The binder covered a mostly helical stretch of a phenylacetic acid catabolism protein from Bacillales. Along that surface, exposed leucine, isoleucine and valine side chains lay beside acidic residues and an arginine, with loops at the edges.

Target sequence: MMNSTKVNAELITLIETIADNKFILGDRLVEVGVSGPNLEGTLAAIAMAQSELGHARLLYNWGASLKSGKGNKKDVKEQTGKAFDSIVQIEEWIALIAGLYSMNTALCTLIASLTSHQKGSEIELQFNKLAREQEEHILYSKNWALKLLNDGGSIPVRFGRAFKHCEREVITWLKQVEDNRVLIEHDILPVNSNLVDSYMEALIPSLRNEGIINAL

The starting design, a 72-residue minibinder: MDEFYALYESAKGEYIDDVNAGDDGESDKALSLKIFKKIARGILRAAERYRGLKDEQEVNAFKALAKATIAS

Computed backbone of the complex, before any changes:
């Protein structure tokens, strides 16, 4: 994989963006989850926090190994400044579920494209380590999203707003990735990965934001 | 209480496995410990929140175990 300085830099940026957001999600899962709506929610949030933080560690290690062409093993770097504002700003359960669902659904879409395009590669090897737990986190957050969307009072509107807040950054990022000429030219991604479209198709139908897609 | 202990043992086991895999430098071991401490502190805070639903003796025993681990 370390065939070109340009492609390694773009791959490292991608890895660090994923790792930063997983690290912050893991932090938020603990900080918000200990005050979750019930015992089950708190236990689930802490278990998912362990998984998200573990994923971040694996990705930081992989990013460091791609940089280590300098000879000596380098210190693992964390929190590289690429986490989304909406993820950093998660302060309560509704925003936590929105961020968890949006981010993990986006990552599942991206990882599926990368691994199907890069069969037998280190990319497939690394991302497959995350795949099962990511699916579990999507299922959990989807079930809660459905609960919140079907709740009374202002709760469905509050969830929709929190979700759109996260989704704006997610869609912008996925568009930047699918249009990344360096990743495409070095055969990391296919020409027509359609990451934004695939993300939208994976969502609960009432959360699909077709208007935002058109405006971007 | 058994659920909190199970979470703690899972986090501890993962930390031990990460350290014992042995192919990483000091900063990765530090990151692994930081992650374990974050999870352990979260479990402790959650256990304290639910102490009215659990035996206080069990909560105090878990707190002692988690504090010893976090202090290292």
């Amino acid at each position: 994989m370390m065939n070109s300085t340009k492609v390694n830099a773009e791959l490292i940026t991608l890895i660090e963006t994923i790792a930063d957001n997983k690290f912050i999600l893991g932090d938020r899962l603990v900080e918000v989850g200990v005050s979750g709506p019930n015992l089950e929610g708190t236990l689930a949030a802490i278990a998912m926090a362990q998984s998200e933080l573990g994923h971040a560690r694996l990705l930081y290690n992989w990013g460091a190994s791609l940089k280590s062409g300098k000879g000596n093993k380098k210190d693992v770097k964390e929190q590289t400044g690429k986490a989304f504002d909406s993820i950093v700003q998660i302060e309560e359960w509704i925003a936590l579920i929105a961020g968890l669902y949006s981010m993990n659904t986006a990552l599942c879409t991206l990882i599926a494209s990368l691994t199907s395009h890069q069969k037998g590669s280190e990319i497939e090897l690394q991302f497959n380590k995350l795949a099962r737990e990511q699916e579990e986190h999507i299922l959990y957050s989807k079930n809660w999203a459905l609960k919140l969307l079907n709740d009374g009072g202002s709760i469905p509107v509050r969830f929709g707003r929190a979700f759109k807040h996260c989704e704006r950054e997610v869609i912008t990022w996925l568009k930047q990735v699918e249009d990344n000429r360096v990743l495409i030219e070095h055969d990391i991604l296919p020409v027509n990965s359609n990451l934004v479209d695939s993300y939208m198709e994976a969502l609960i139908p009432s959360l699909r934001n077709e208007g935002i897609i058109n405006a971007l | 209480m058994d659920e909190f202990y199970a979470l703690y043992e899972s986090a501890k086991g993962e930390y031990i496995d990460d350290v014992n895999a042995g192919d990483d430098g000091e900063s990765d071991k530090a990151l692994s410990l930081k992650i374990f401490k974050k999870i352990a502190r979260g479990i402790l805070r959650a256990a304290e929140r639910y102490r009215g639903l659990k035996d206080e003796q069990e909560v105090n025993a878990f707190k002692a175990l988690a504090k010893a681990t976090i202090a290292s």

Every structure and binding verdict here came from prediction, not measurement. Each candidate was built on the baseline, meaning the best design so far.

## Candidate 1: G42V and R49I

Swapping in G42V and R49I was predicted to leave a far weaker binder. The binder's Arg49 had hydrogen-bonded to the target's Thr42 and the backbone of its Val34 and Gly36, which an isoleucine side chain cannot do. Valine at 42 pressed against target Val30, Val34 and Ile46, which glycine had only grazed. Lost bonds, crowding or both could have been responsible.

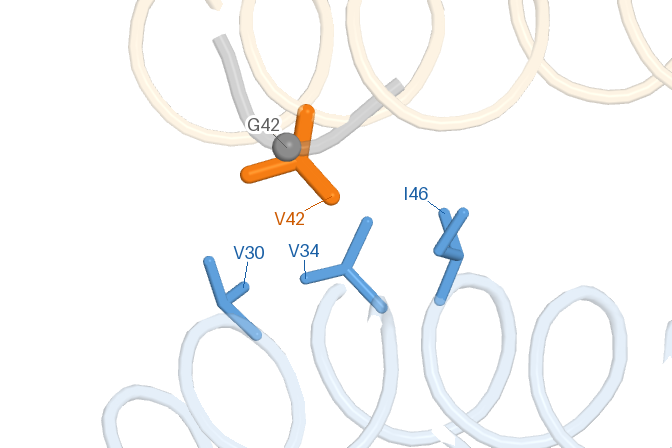
G42V, with the old residue in gray, the new in orange, and target Val30, Val34 and Ile46 in blue. The close-ups each come from a single predicted structure, whose polar contacts are dashed; the text follows the consensus of the predictions, so the two can differ.

## Candidate 2: E14H and S32Q

Next to the baseline, the E14H and S32Q variant was predicted to bind worse. Histidine lost the hydrogen bond from binder Glu14 to target Gln50, and the binder's Ser10 let go of that glutamine too. Glutamine at 32 rested against target Arg57, where serine had hydrogen-bonded. A looser hold on Gln50 was a plausible cause, though neither substitution was isolated.

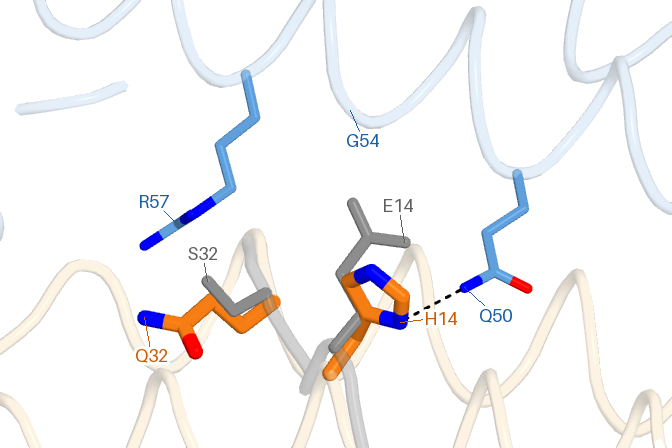
E14H and S32Q with target Gln50, Gly54 and Arg57.

## Candidate 3: S10T

S10T was expected to leave the binder about as able to bind, and was not kept. Serine had shared a backbone hydrogen bond with target Gln50, whereas threonine made no lasting contact, suggesting that this bond was dispensable.

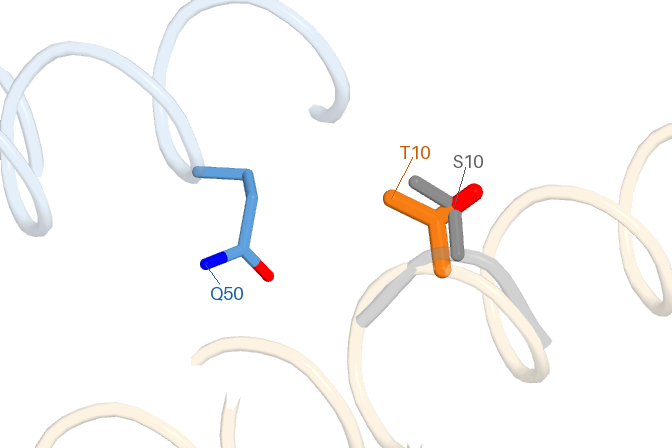
S10T beside target Gln50.

## Candidate 4: Y50F

With Y50F, the binder underperformed the baseline in predicted binding. The ring still lay against target Leu39 and Thr42, but removing the hydroxyl removed hydrogen bonds to the backbone of target Asn38 and Leu39. The binder's Glu3 and Phe4 also lost their packing, so the hydroxyl may have helped seat this whole end.

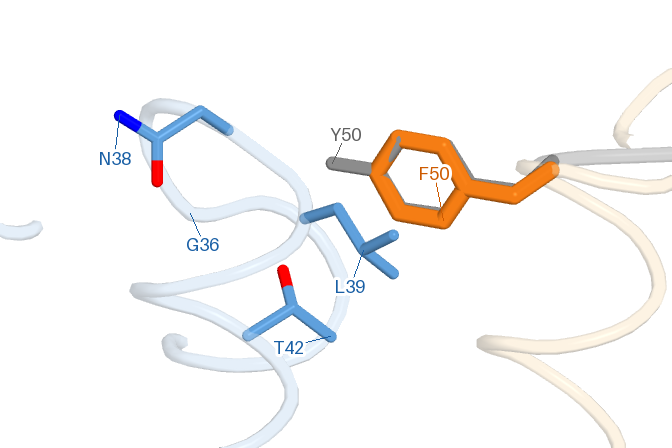
Y50F with target Gly36, Asn38, Leu39 and Thr42.

## Candidate 5: D18N and K38M

Introducing D18N and K38M gave a stronger predicted binder, which became the baseline. At binder position 18, a salt bridge to target Arg57 became a hydrogen bond. Methionine at 38 gave up lysine's salt bridges to target Asp27 and Glu31 and settled against Phe23, Asp27 and Leu53, while binder Arg41 took over the pairing with Glu31. A flexible nonpolar chain plausibly suited this partly greasy patch, but the credit belonged to the pair.

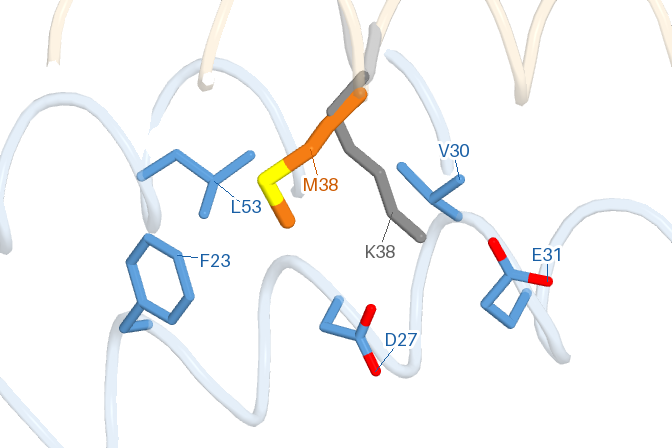
K38M among target Phe23, Asp27, Val30, Glu31 and Leu53.

## Candidate 6: L31E and G42V

Against the new baseline, the L31E and G42V variant was computed to bind far worse. The binder's Leu31 had touched target Arg57, Tyr60 and Glu78, but glutamate kept only Arg57. Valine again added bulk against target Val30 and Ile46, and binder Ser27 lost its hydrogen bonds to a target loop. Either substitution could have unsettled the fit.

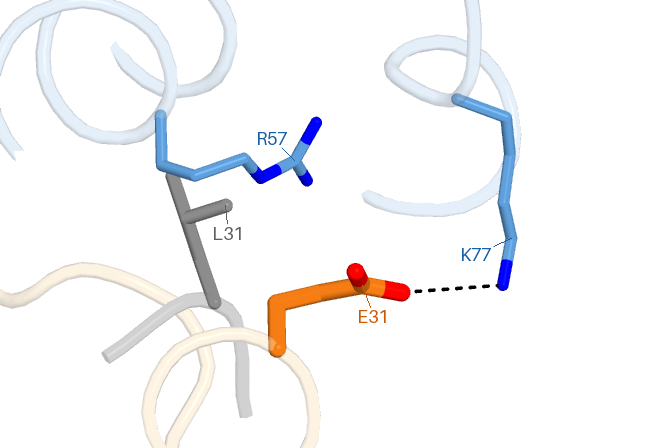
L31E near target Arg57 and Lys77, with the old binder overlaid on the new pose.

## Candidate 7: I39L

I39L left predicted binding essentially unchanged, so isoleucine stayed. Both side chains nestled against target Ala49, Gln50 and Leu53, suggesting that this spot accepted either branching pattern in a hydrophobic residue of that size.

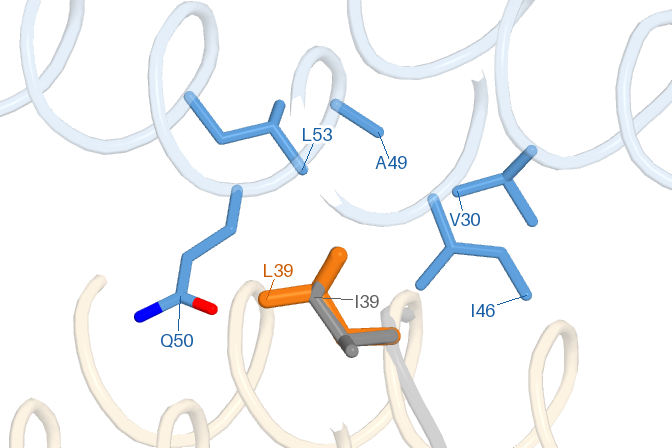
I39L with target Val30, Ile46, Ala49, Gln50 and Leu53.

## Candidate 8: L7F and S32A

Carrying L7F and S32A, the binder fell far below the baseline in modelled binding. Its Leu7 had fitted against target Leu43, Ile46 and Ala47, whereas phenylalanine found no stable contact, and binder Glu3 and Phe4 came away too. Alanine at 32 dropped the hydrogen bond to target Arg57. The pattern suggested that the larger ring dislodged the start of the binder's first helix, although L7F was not tested alone.

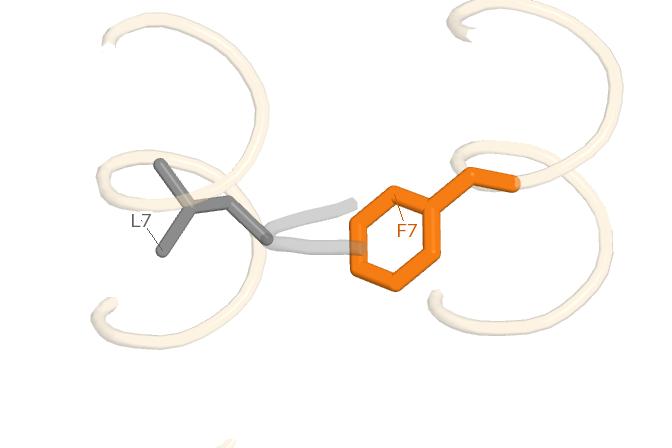
L7F, with the old binder overlaid on the new pose and no target residue near enough to draw.

## Candidate 9: N18L and G42V

Swapping in N18L and G42V produced a far weaker predicted binder. Leucine still touched target Arg57 but lacked asparagine's hydrogen bond, and valine again met target Val30, Val34 and Ile46. Every candidate containing G42V had fared far worse, each with a different partner, which implied little room where the binder's second helix passed these residues.

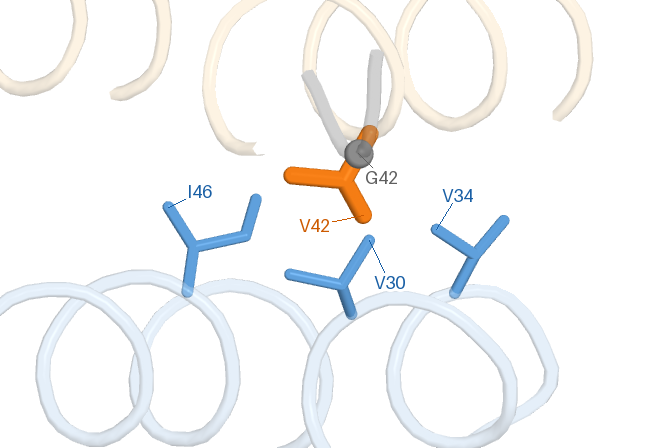
G42V facing target Val30, Val34 and Ile46.

## Candidate 10: I35K and G42A

Compared with the baseline, the I35K and G42A variant bound worse in the prediction. Lysine kept isoleucine's contact with target Leu53 and reached Gly54, but brought a charge to a nonpolar spot. Alanine leaned on target Val30, which glycine had merely brushed. Either the charge or the extra methyl group might have been costly.

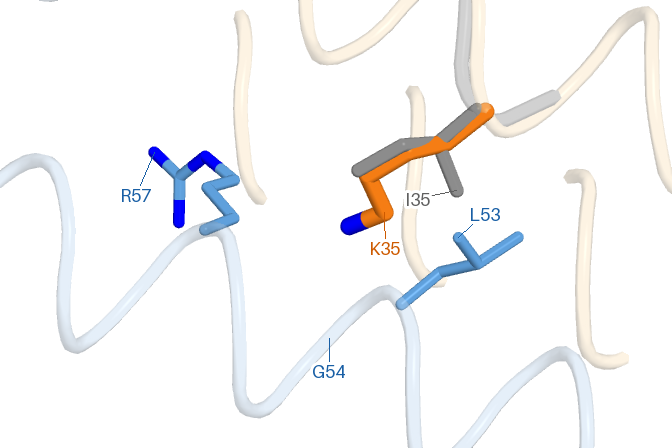
I35K beside target Leu53, Gly54 and Arg57.

## Candidate 11: K54Y

K54Y was expected to leave the binder better able to bind, and it joined the baseline. Lysine in this binder loop had made no consistent contact, and tyrosine only skimmed target Leu39. The binder's Tyr50 gained packing against target Asn38, but these small changes did not clearly explain the improvement.

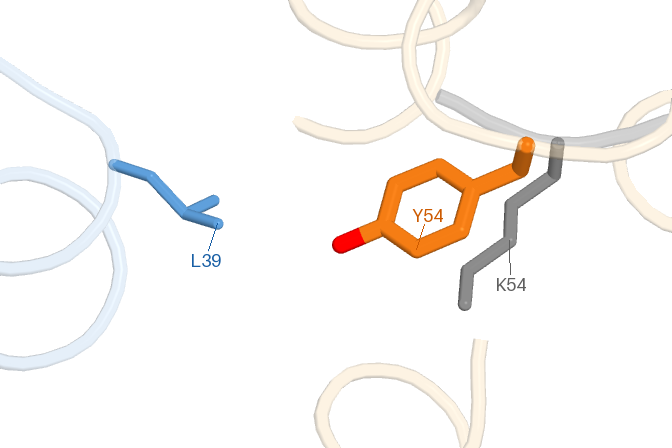
K54Y near target Leu39.

## Candidate 12: K34R

With K34R, the binder performed like the baseline in the prediction, and lysine was retained. Arginine preserved the salt bridge to target Glu78 and the contact with target Phe23, so either long, positive side chain seemed to serve.

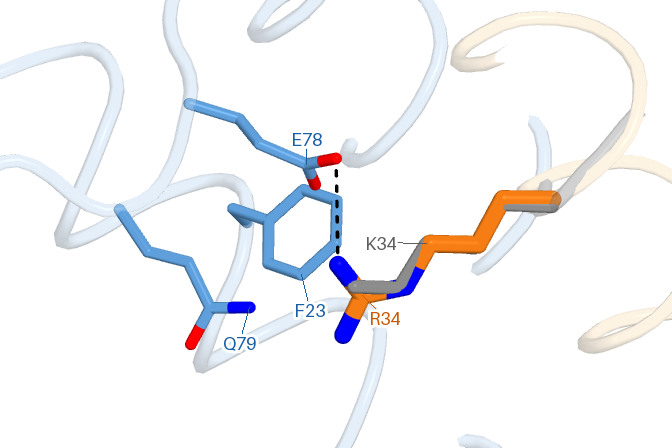
K34R with target Phe23, Glu78 and Gln79.

## Candidate 13: S27E and L31F

Introducing S27E and L31F gave an about equally good predicted binder, leaving the baseline in place. Glutamate traded serine's hydrogen bond to the target's Val76 backbone for contact with its Asp75. Phenylalanine kept leucine's contact with target Arg57 and exchanged Glu78 for Phe23 and Tyr60. This edge may have been tolerant, or gains and losses may have cancelled.

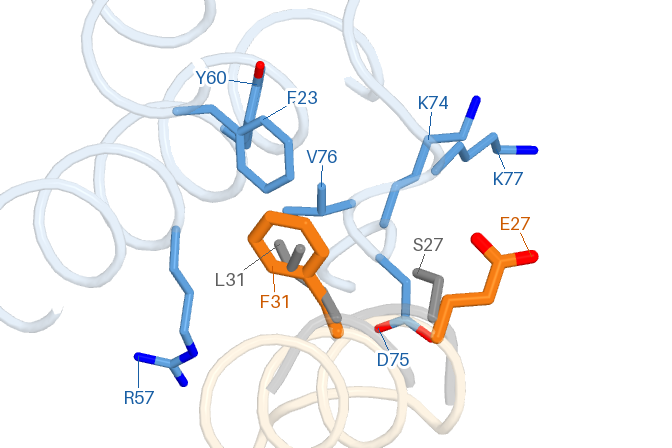
S27E and L31F with target Phe23, Arg57, Tyr60 and the loop from Lys74 to Lys77.

## Candidate 14: S27E and S32A

Next to the baseline, the S27E and S32A variant was modelled to bind about equally well, and was not adopted. This time glutamate kept the bond to the target's Val76 backbone, despite sitting near the like charge of its Asp75. Alanine again lost serine's bond to target Arg57, and that apparent tolerance pointed further toward L7F as the trouble in candidate 8.

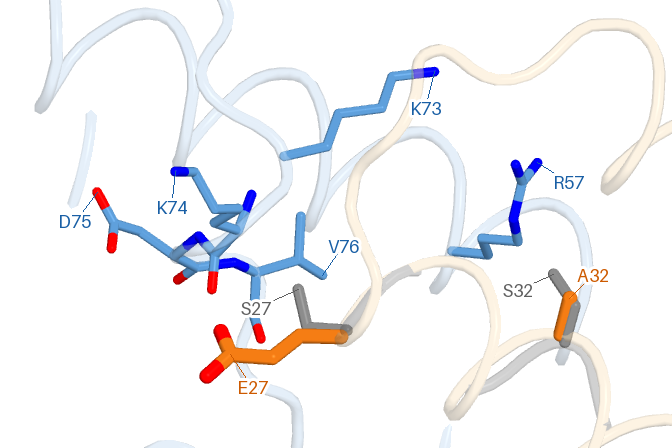
S27E and S32A with target Arg57 and the loop from Lys73 to Val76.

## Candidate 15: N18E and I35A

N18E and I35A were predicted to leave the binder less able to bind. Glutamate replaced asparagine's hydrogen bond to target Arg57 with a salt bridge, and also bonded to target Asn61. Alanine still touched target Leu53, though with much less nonpolar surface to offer than isoleucine. Thinner packing may have outweighed the polar gains, but the effects could not be separated.

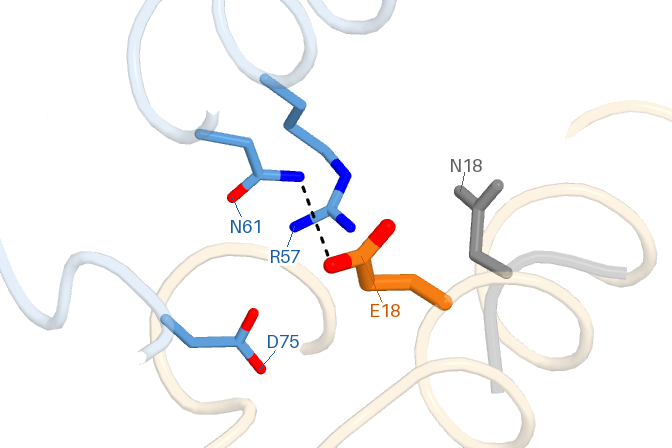
N18E with target Arg57, Asn61 and Asp75.

## Candidate 16: R41N

With R41N, computed binding roughly matched the baseline, so arginine stayed. The shorter, neutral asparagine hardly reached target Glu31, suggesting that arginine's salt bridge there had added little.

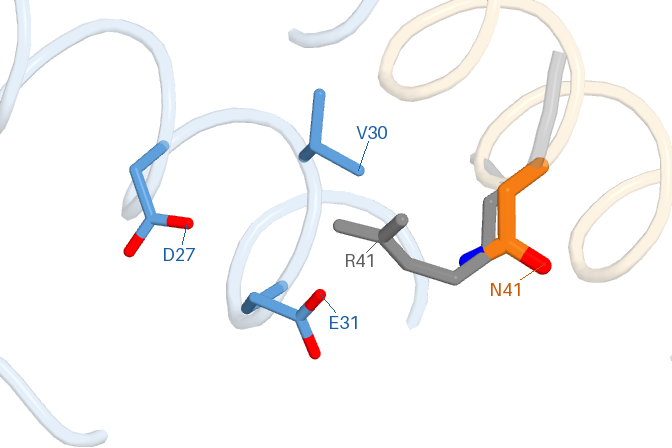
R41N beside target Asp27, Val30 and Glu31.

## What the predictions favored

The best design carried D18N, K38M and K54Y. It was predicted to bind far better than the start, with a confidently modelled interface.

Final sequence: MDEFYALYESAKGEYIDNVNAGDDGESDKALSLKIFKMIARGILRAAERYRGLYDEQEVNAFKALAKATIAS

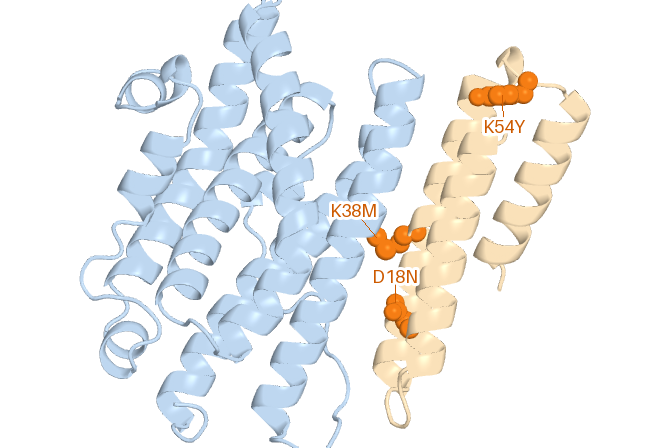
The final complex, with the target pale blue, the binder pale orange, and the side chains changed by D18N, K38M and K54Y as orange spheres.

The predictions favored aliphatic side chains at binder positions 7, 35 and 39, along the target helix running from Leu43 to Leu53, and glycine at binder position 42. Around that core, the binder's Arg49 and Tyr50 hydrogen-bonded to target backbone, and its Glu14 held target Gln50. Of these, the Tyr50 hydroxyl had the most direct support. Binder Asn18 and Met38 were favored together, as was tyrosine at 54, while positions 27, 32, 34 and 41 accepted some alternatives.

The clearest thing to avoid was removing that hydroxyl. Paired substitutions also argued, less directly, against added bulk at 42, an aromatic ring at 7, an acid at 31, a charged or tiny residue at 35, and giving up the hydrogen bonds made at 14 and 49.